The target is a RidA family protein from Hyphomicrobiales. The site of interest is a face of β-strands, with neighboring loops and helices, that mixes hydrophobic, polar and charged side chains.

Target sequence: MTGQAKVDDTLLADAAYLPGQVANLTRGASVTAQTNEILERINDMLLREGTDKSEIILANIWLRDLASFEEMNRVWGAWMPDGGTPRRATFEDKNLPPMCAVRIDVAASRKSGGRQIF

The starting design is a 93-residue helical minibinder: GPVNVPLPKEAKEKIEKAWKEAHKKGIEEYLKNPGMPIRKFFDINKEALEKTLEKILKDYVKDEKIRKQLAEALASIGMMPVLKAVYELRKQQ

All structures and outcomes here are computed predictions, with no experimental measurements behind them. Each step makes substitutions in the binder and is compared with the baseline, the best design so far. Substitutions are carried forward only when the baseline is said to change.

What happens with Phe42→Tyr in helix 2 and Met80→Ser in helix 3? The starting design has no reliable placement on the target, so its contacts are unknown.

Prediction: The pair is harmful. Both substitutions add polarity, but the placement stays uncertain and neither can be blamed alone.

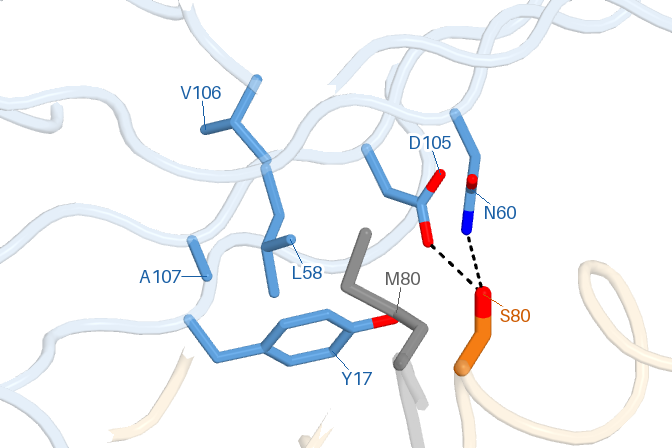
Met80→Ser is shown near target Tyr17, Leu58 and Asn60, with the old side chain gray, the new one orange and target residues blue. Throughout, dashed lines are the polar contacts of just the one model drawn; the description keeps to bonds found in a majority of the models.

How does Met80→His fare by itself?

Prediction: It is harmful. A flexible, nonpolar chain may suit this position better than a polar ring, though no dependable contacts confirm this.

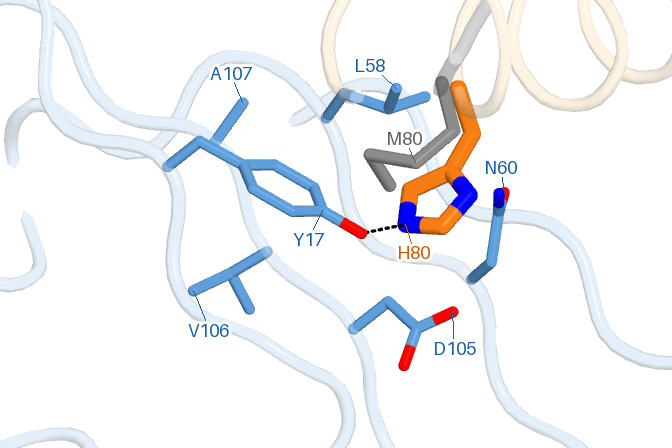
Met80→His is shown with target Tyr17, Leu58, Asn60 and Asp105.

What about Lys46→Glu in helix 2 with Lys84→Thr in helix 3?

Prediction: Together they are harmful. The binder becomes more negative, but without a settled pose the loss cannot be traced to charge.

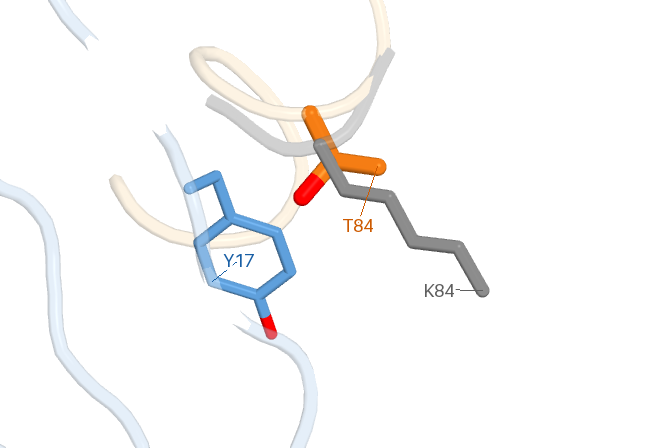
Lys84→Thr appears beside target Tyr17.

What follows from Gly35→Ile in a loop and Leu83→Ser in helix 3?

Prediction: This step is harmful, and the docking remains unclear. Restricting the loop or removing a hydrophobic side chain could be responsible.

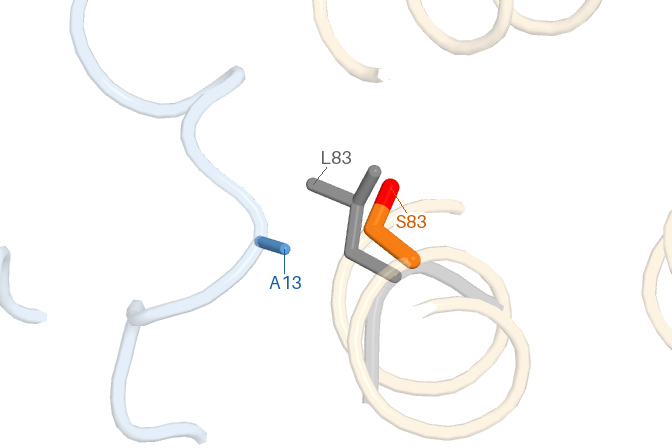
Leu83→Ser is shown near target Ala13, with the old binder laid onto the new pose.

How does helix 2 respond to Arg39→Pro?

Prediction: The substitution is harmful. No reliable interface explains why, but proline removes a positive charge and constrains the backbone, and either might matter.

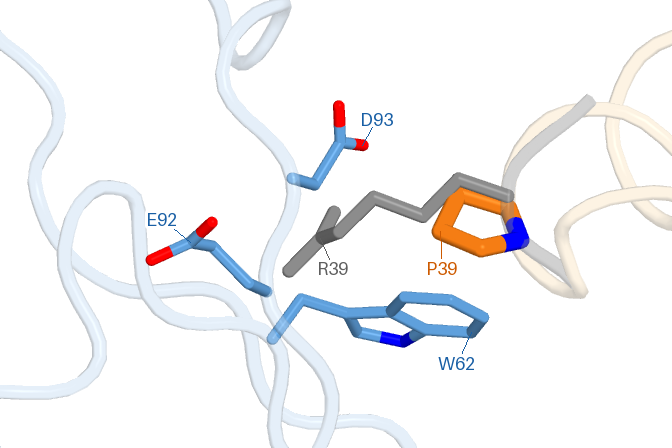
Arg39→Pro is shown near target Trp62, Glu92 and Asp93, with the old binder laid onto the new pose.

What does Ala73→Trp do in helix 3?

Prediction: Its effect is harmful. The large ring may be hard to accommodate, although the binder's position is too uncertain to tell.

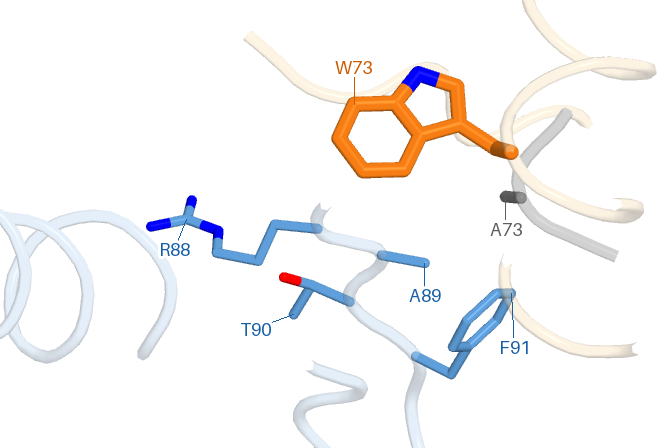
Ala73→Trp appears with target Arg88, Ala89, Thr90 and Phe91.

What comes of Ile77→Glu, also in helix 3?

Prediction: The substitution is helpful, and this design becomes the baseline. The binder now has a well-defined pose, with Glu77 resting against target Phe91. Glutamate's methylene groups may meet the ring while its charged tip stays exposed, but that contact alone does not explain the gain.

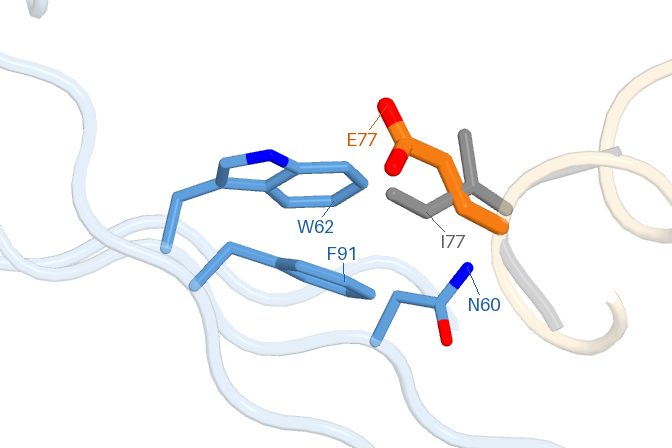
Ile77→Glu is shown with target Asn60, Trp62 and Phe91.

What if Arg39→Met is combined with Leu83→Val? Arg39 forms a salt bridge with target Glu55, hydrogen-bonds to that residue's backbone and to target Ser109, and lies against target Ile57. Leu83 contacts target Leu58 and Ala107.

Prediction: The combination is very harmful, and the pose becomes unreliable. Methionine cannot replace arginine's polar bonds, and valine has less reach than leucine, so either could contribute.

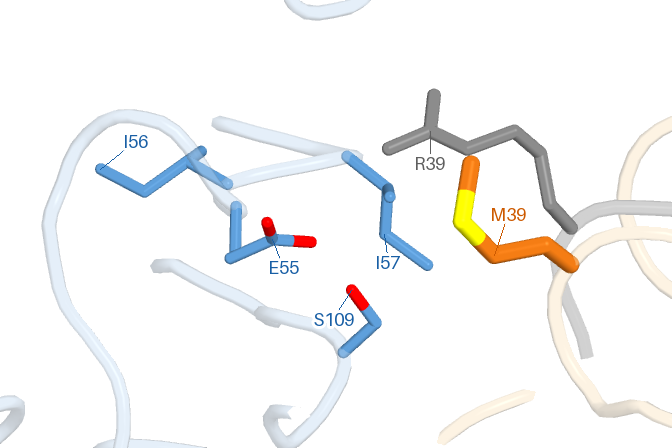
Arg39→Met appears with target Glu55, Ile56, Ile57 and Ser109.

What is the effect of Met36→Ala and Gln93→Met? Both positions lie in loops and make no consistent contact with the target.

Prediction: The pair is harmless but brings no clear gain, so the baseline stays. Ala36 grazes target Asp14 and Met93 meets target Val7, contacts that may be too peripheral to matter.

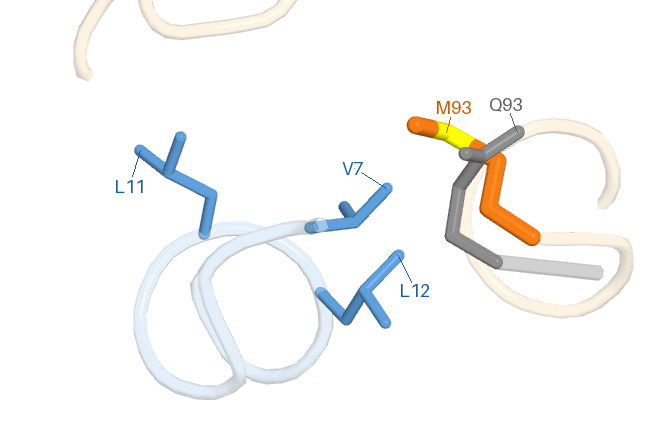
Gln93→Met is shown near target Val7, Leu11 and Leu12.

How do Asn45→Asp and Glu77→Tyr fare together? Asn45, in helix 2, has no lasting target contact, while Glu77 touches target Phe91.

Prediction: This step is strongly harmful and leaves no trustworthy pose. Tyrosine may be too bulky at position 77, although a cost from Asp45 cannot be excluded.

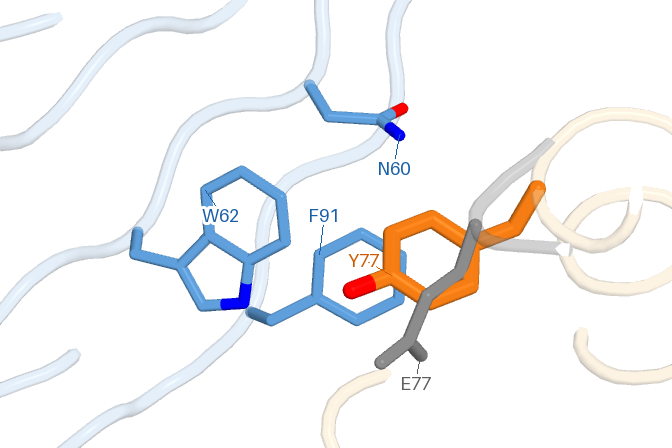
Glu77→Tyr is shown with target Asn60, Trp62 and Phe91, with the variant laid onto the earlier design's pose.

What about Glu77→Asp, which keeps the charge beside target Phe91 on a shorter side chain?

Prediction: Shortening it is harmful, and the placement becomes uncertain. Negative charge alone appears insufficient; glutamate's reach or its greater preference for helices may also count.

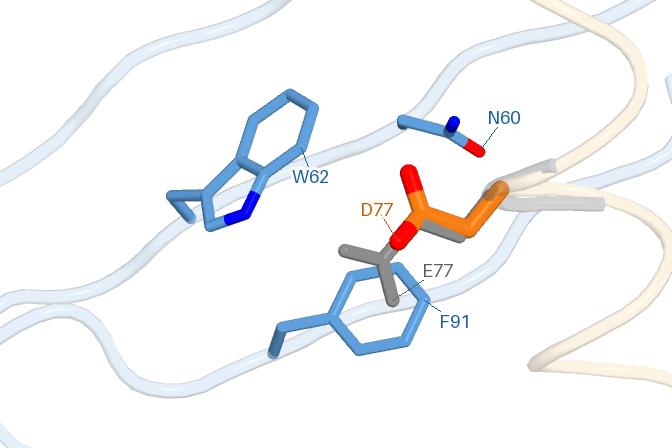
Glu77→Asp appears with target Asn60, Trp62 and Phe91.

What does Arg90→His do near the end of helix 3, where arginine lies against target Leu11?

Prediction: Histidine is harmful here, and the interface is no longer well defined. Its rigid ring may adapt to this part of the target less easily than a flexible chain.

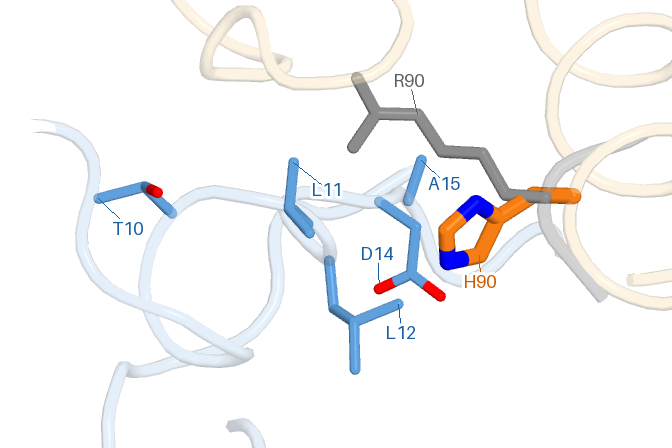
Arg90→His is shown near target Leu11, Asp14 and Ala15.

What happens when Glu77→Leu accompanies Met80→Ser? Glu77 contacts target Phe91, and Met80 nestles among the target's strand residues Tyr17, Leu58, Asn60, Asp105 and Val106.

Prediction: The two are harmful together, with no dependable docking. Serine probably leaves much of methionine's space empty, and leucine lacks glutamate's polar tip, but their effects are not separated.

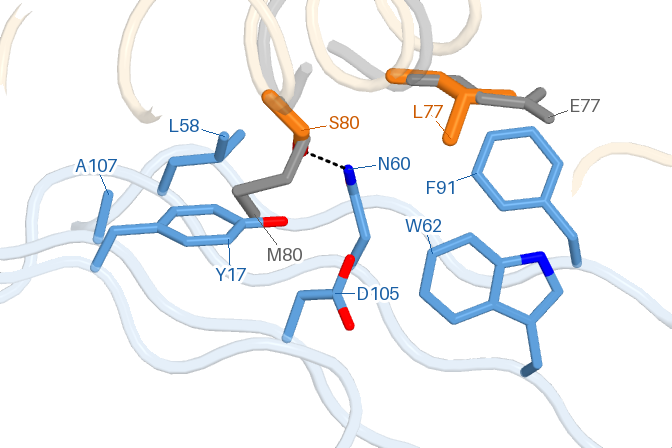
Met80→Ser and Glu77→Leu appear with target Tyr17, Leu58, Asn60, Trp62 and Phe91.

How does the design respond to Ile38→Arg and Tyr87→Phe? Ile38, in helix 2, touches target Asp14, Ala15, Ile57 and Ser109. Tyr87, in helix 3, lies along target Ala15, Ala16 and Tyr17 and hydrogen-bonds to target Glu49.

Prediction: The result is very harmful, and the pose is left in doubt. Arginine brings a long, charged chain into a partly hydrophobic spot, while phenylalanine lacks the bonding hydroxyl. Either might account for the loss.

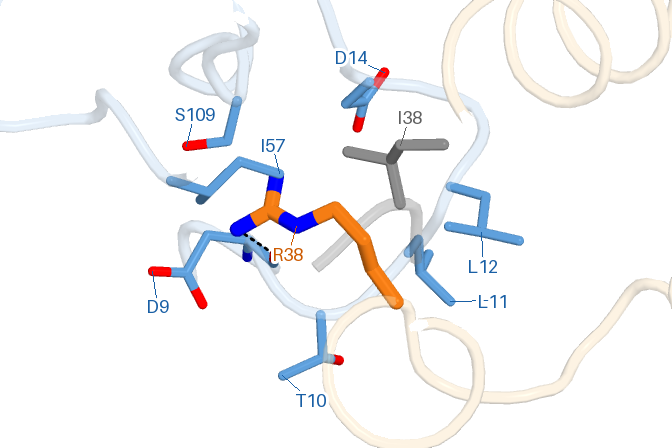
Ile38→Arg is shown near target Leu11, Asp14, Ile57 and Ser109.

What about Met36→His with Met80→Leu? Met36 has no regular partner on the target, whereas Met80 occupies the patch around target Tyr17 and Leu58.

Prediction: This pair is highly harmful, and contacts can no longer be assigned. Branched leucine may fit the patch less well than methionine, though His36 could share the blame.

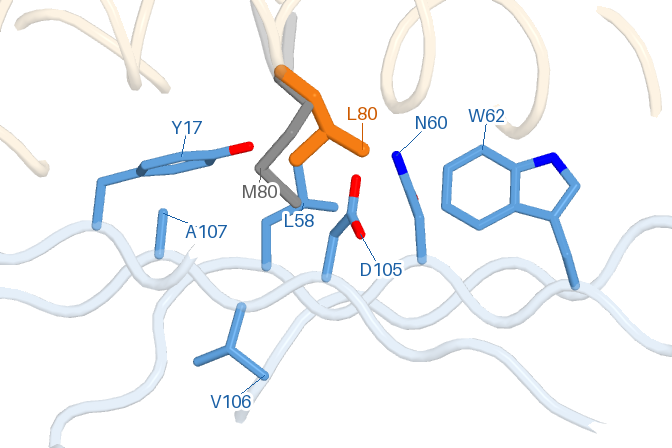
Met80→Leu is shown with target Tyr17, Leu58, Asn60 and Val106, with the variant laid onto the earlier design's pose.

What follows from Arg90→Gln, which replaces the side chain touching target Leu11 with a neutral amide?

Prediction: The substitution is very helpful and joins Glu77 in the baseline. Gln90 sits against target Ala13 and Ala15 and hydrogen-bonds to the backbone of target Asp14 and Ala15. Its flexible amide can both donate and accept hydrogen bonds, and probably matches this backbone better than arginine or histidine does.

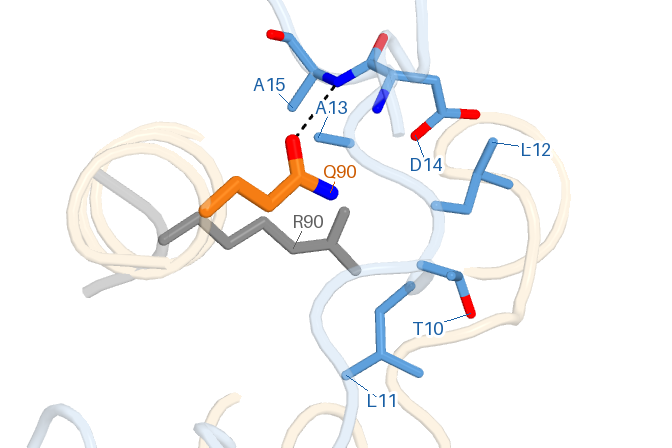
Arg90→Gln appears with target Leu11, Ala13, Asp14 and Ala15.

What do Lys46→Phe and Ala73→Gln do together? Lys46 lies close to the likewise positive target Arg87, and Ala73 contacts target Phe91.

Prediction: They are helpful, and both enter the baseline. Phe46 leans on target Arg87, Gln73 only brushes target Ala89, Thr90 and Phe91, and binder Met80 gains a contact with target Ala59. Trading charge repulsion for aromatic packing is a plausible reason, but neither substitution is tested alone.

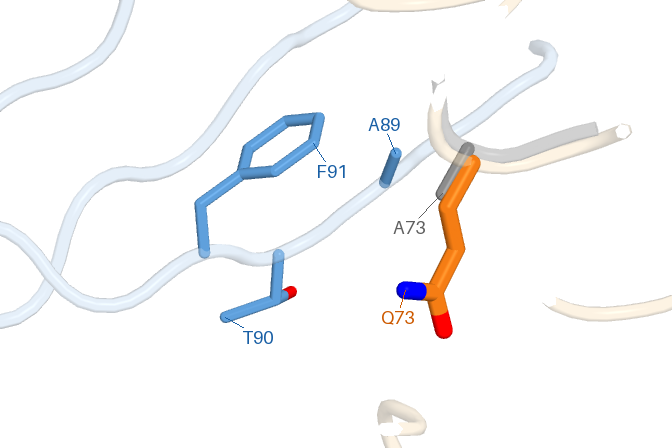
Ala73→Gln is shown with target Ala89, Thr90 and Phe91.

How do Ile38→Leu and Tyr87→Leu fare? Ile38 touches target Asp14, Ala15, Ile57 and Ser109, and its backbone now hydrogen-bonds to that aspartate. Tyr87 covers target Ala15, Ala16 and Tyr17.

Prediction: The step is severely harmful. Leu38 keeps only target Ile57 and Ser109, and Leu87 only target Ala16. Binder Gln90 loses its packing with target Ala13 and Ala15 and its bond to the target Asp14 backbone, although binder Arg39 gains a hydrogen bond to the backbone of target Ser54. The pair seems to loosen the hold around the target's Asp14 loop.

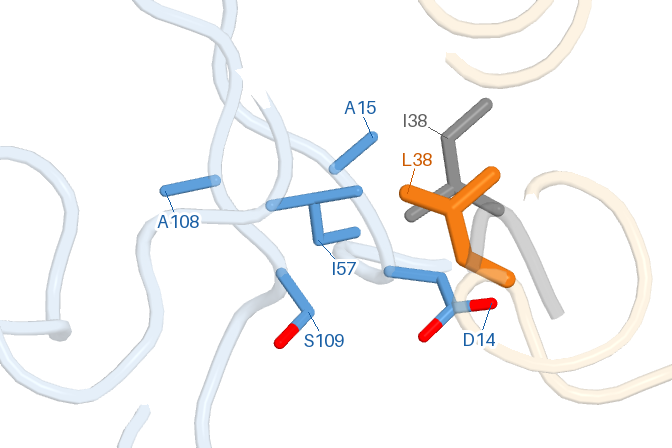
Ile38→Leu appears with target Asp14, Ala15, Ile57 and Ser109.

What does Ile38→Trp do alone, in isoleucine's place between target Asp14, Ala15, Ile57 and Ser109?

Prediction: It is harmful. Trp38 retains those contacts and adds a hydrogen bond to the backbone of target Ala108. However, binder Gln90 loses its bond to the target Asp14 backbone and its packing with target Ala15, suggesting that the large ring disturbs neighboring interactions.

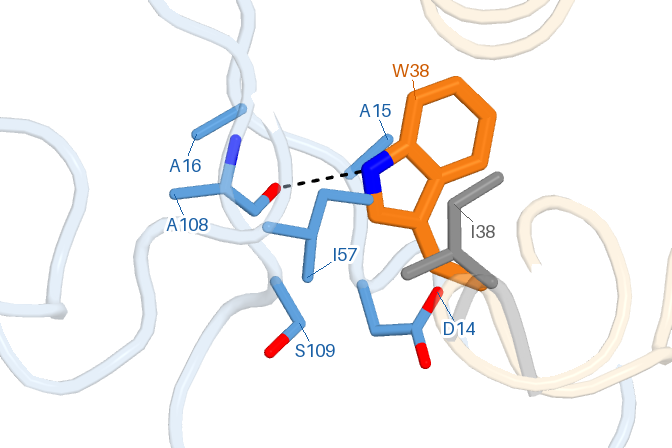
Ile38→Trp is shown with target Asp14, Ala15, Ile57, Ala108 and Ser109.

The best design overall carries Lys46→Phe, Ala73→Gln, Ile77→Glu and Arg90→Gln. It is predicted to be far better than the start, with a confidently modelled interface.

Final sequence: GPVNVPLPKEAKEKIEKAWKEAHKKGIEEYLKNPGMPIRKFFDINFEALEKTLEKILKDYVKDEKIRKQLAEQLASEGMMPVLKAVYELQKQQ

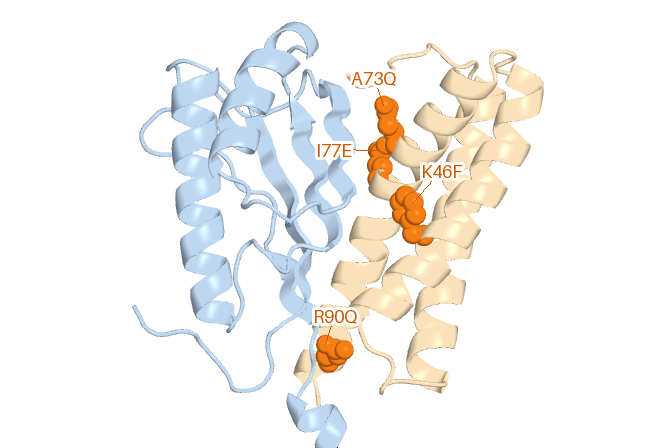
The final complex is shown with the target pale blue, the binder pale orange and side chains that differ from the start as orange spheres.

The predictions favor a hydrophobic center on the target's strands. Binder Met80 fills the patch around target Tyr17, Leu58 and Asn60, flanked by binder Phe42 on target Ile57 and Leu58, binder Leu83 on target Leu58 and Ala107, and binder Tyr87 along target Ala15 to Tyr17. Flexible methionine is preferred at position 80 and compact, branched isoleucine at 38. Support for Phe42, Leu83 and Tyr87 rests on their contacts and on paired substitutions.

Around that center, the favored binder has glutamine at 90 to bond with the backbone of target Asp14 and Ala15, glutamate at 77 against target Trp62 and Phe91, and arginine at 39 to pair with target Glu55. Target Arg87 is met by an aromatic ring and an acid, binder Phe46 and Glu72.

In the binder, the predictions argue against tryptophan at 38 or 73, proline at 39, histidine at 80 or 90, and aspartate or isoleucine at 77. More tentatively, they disfavor smaller side chains in the hydrophobic center and a positive charge beside target Arg87.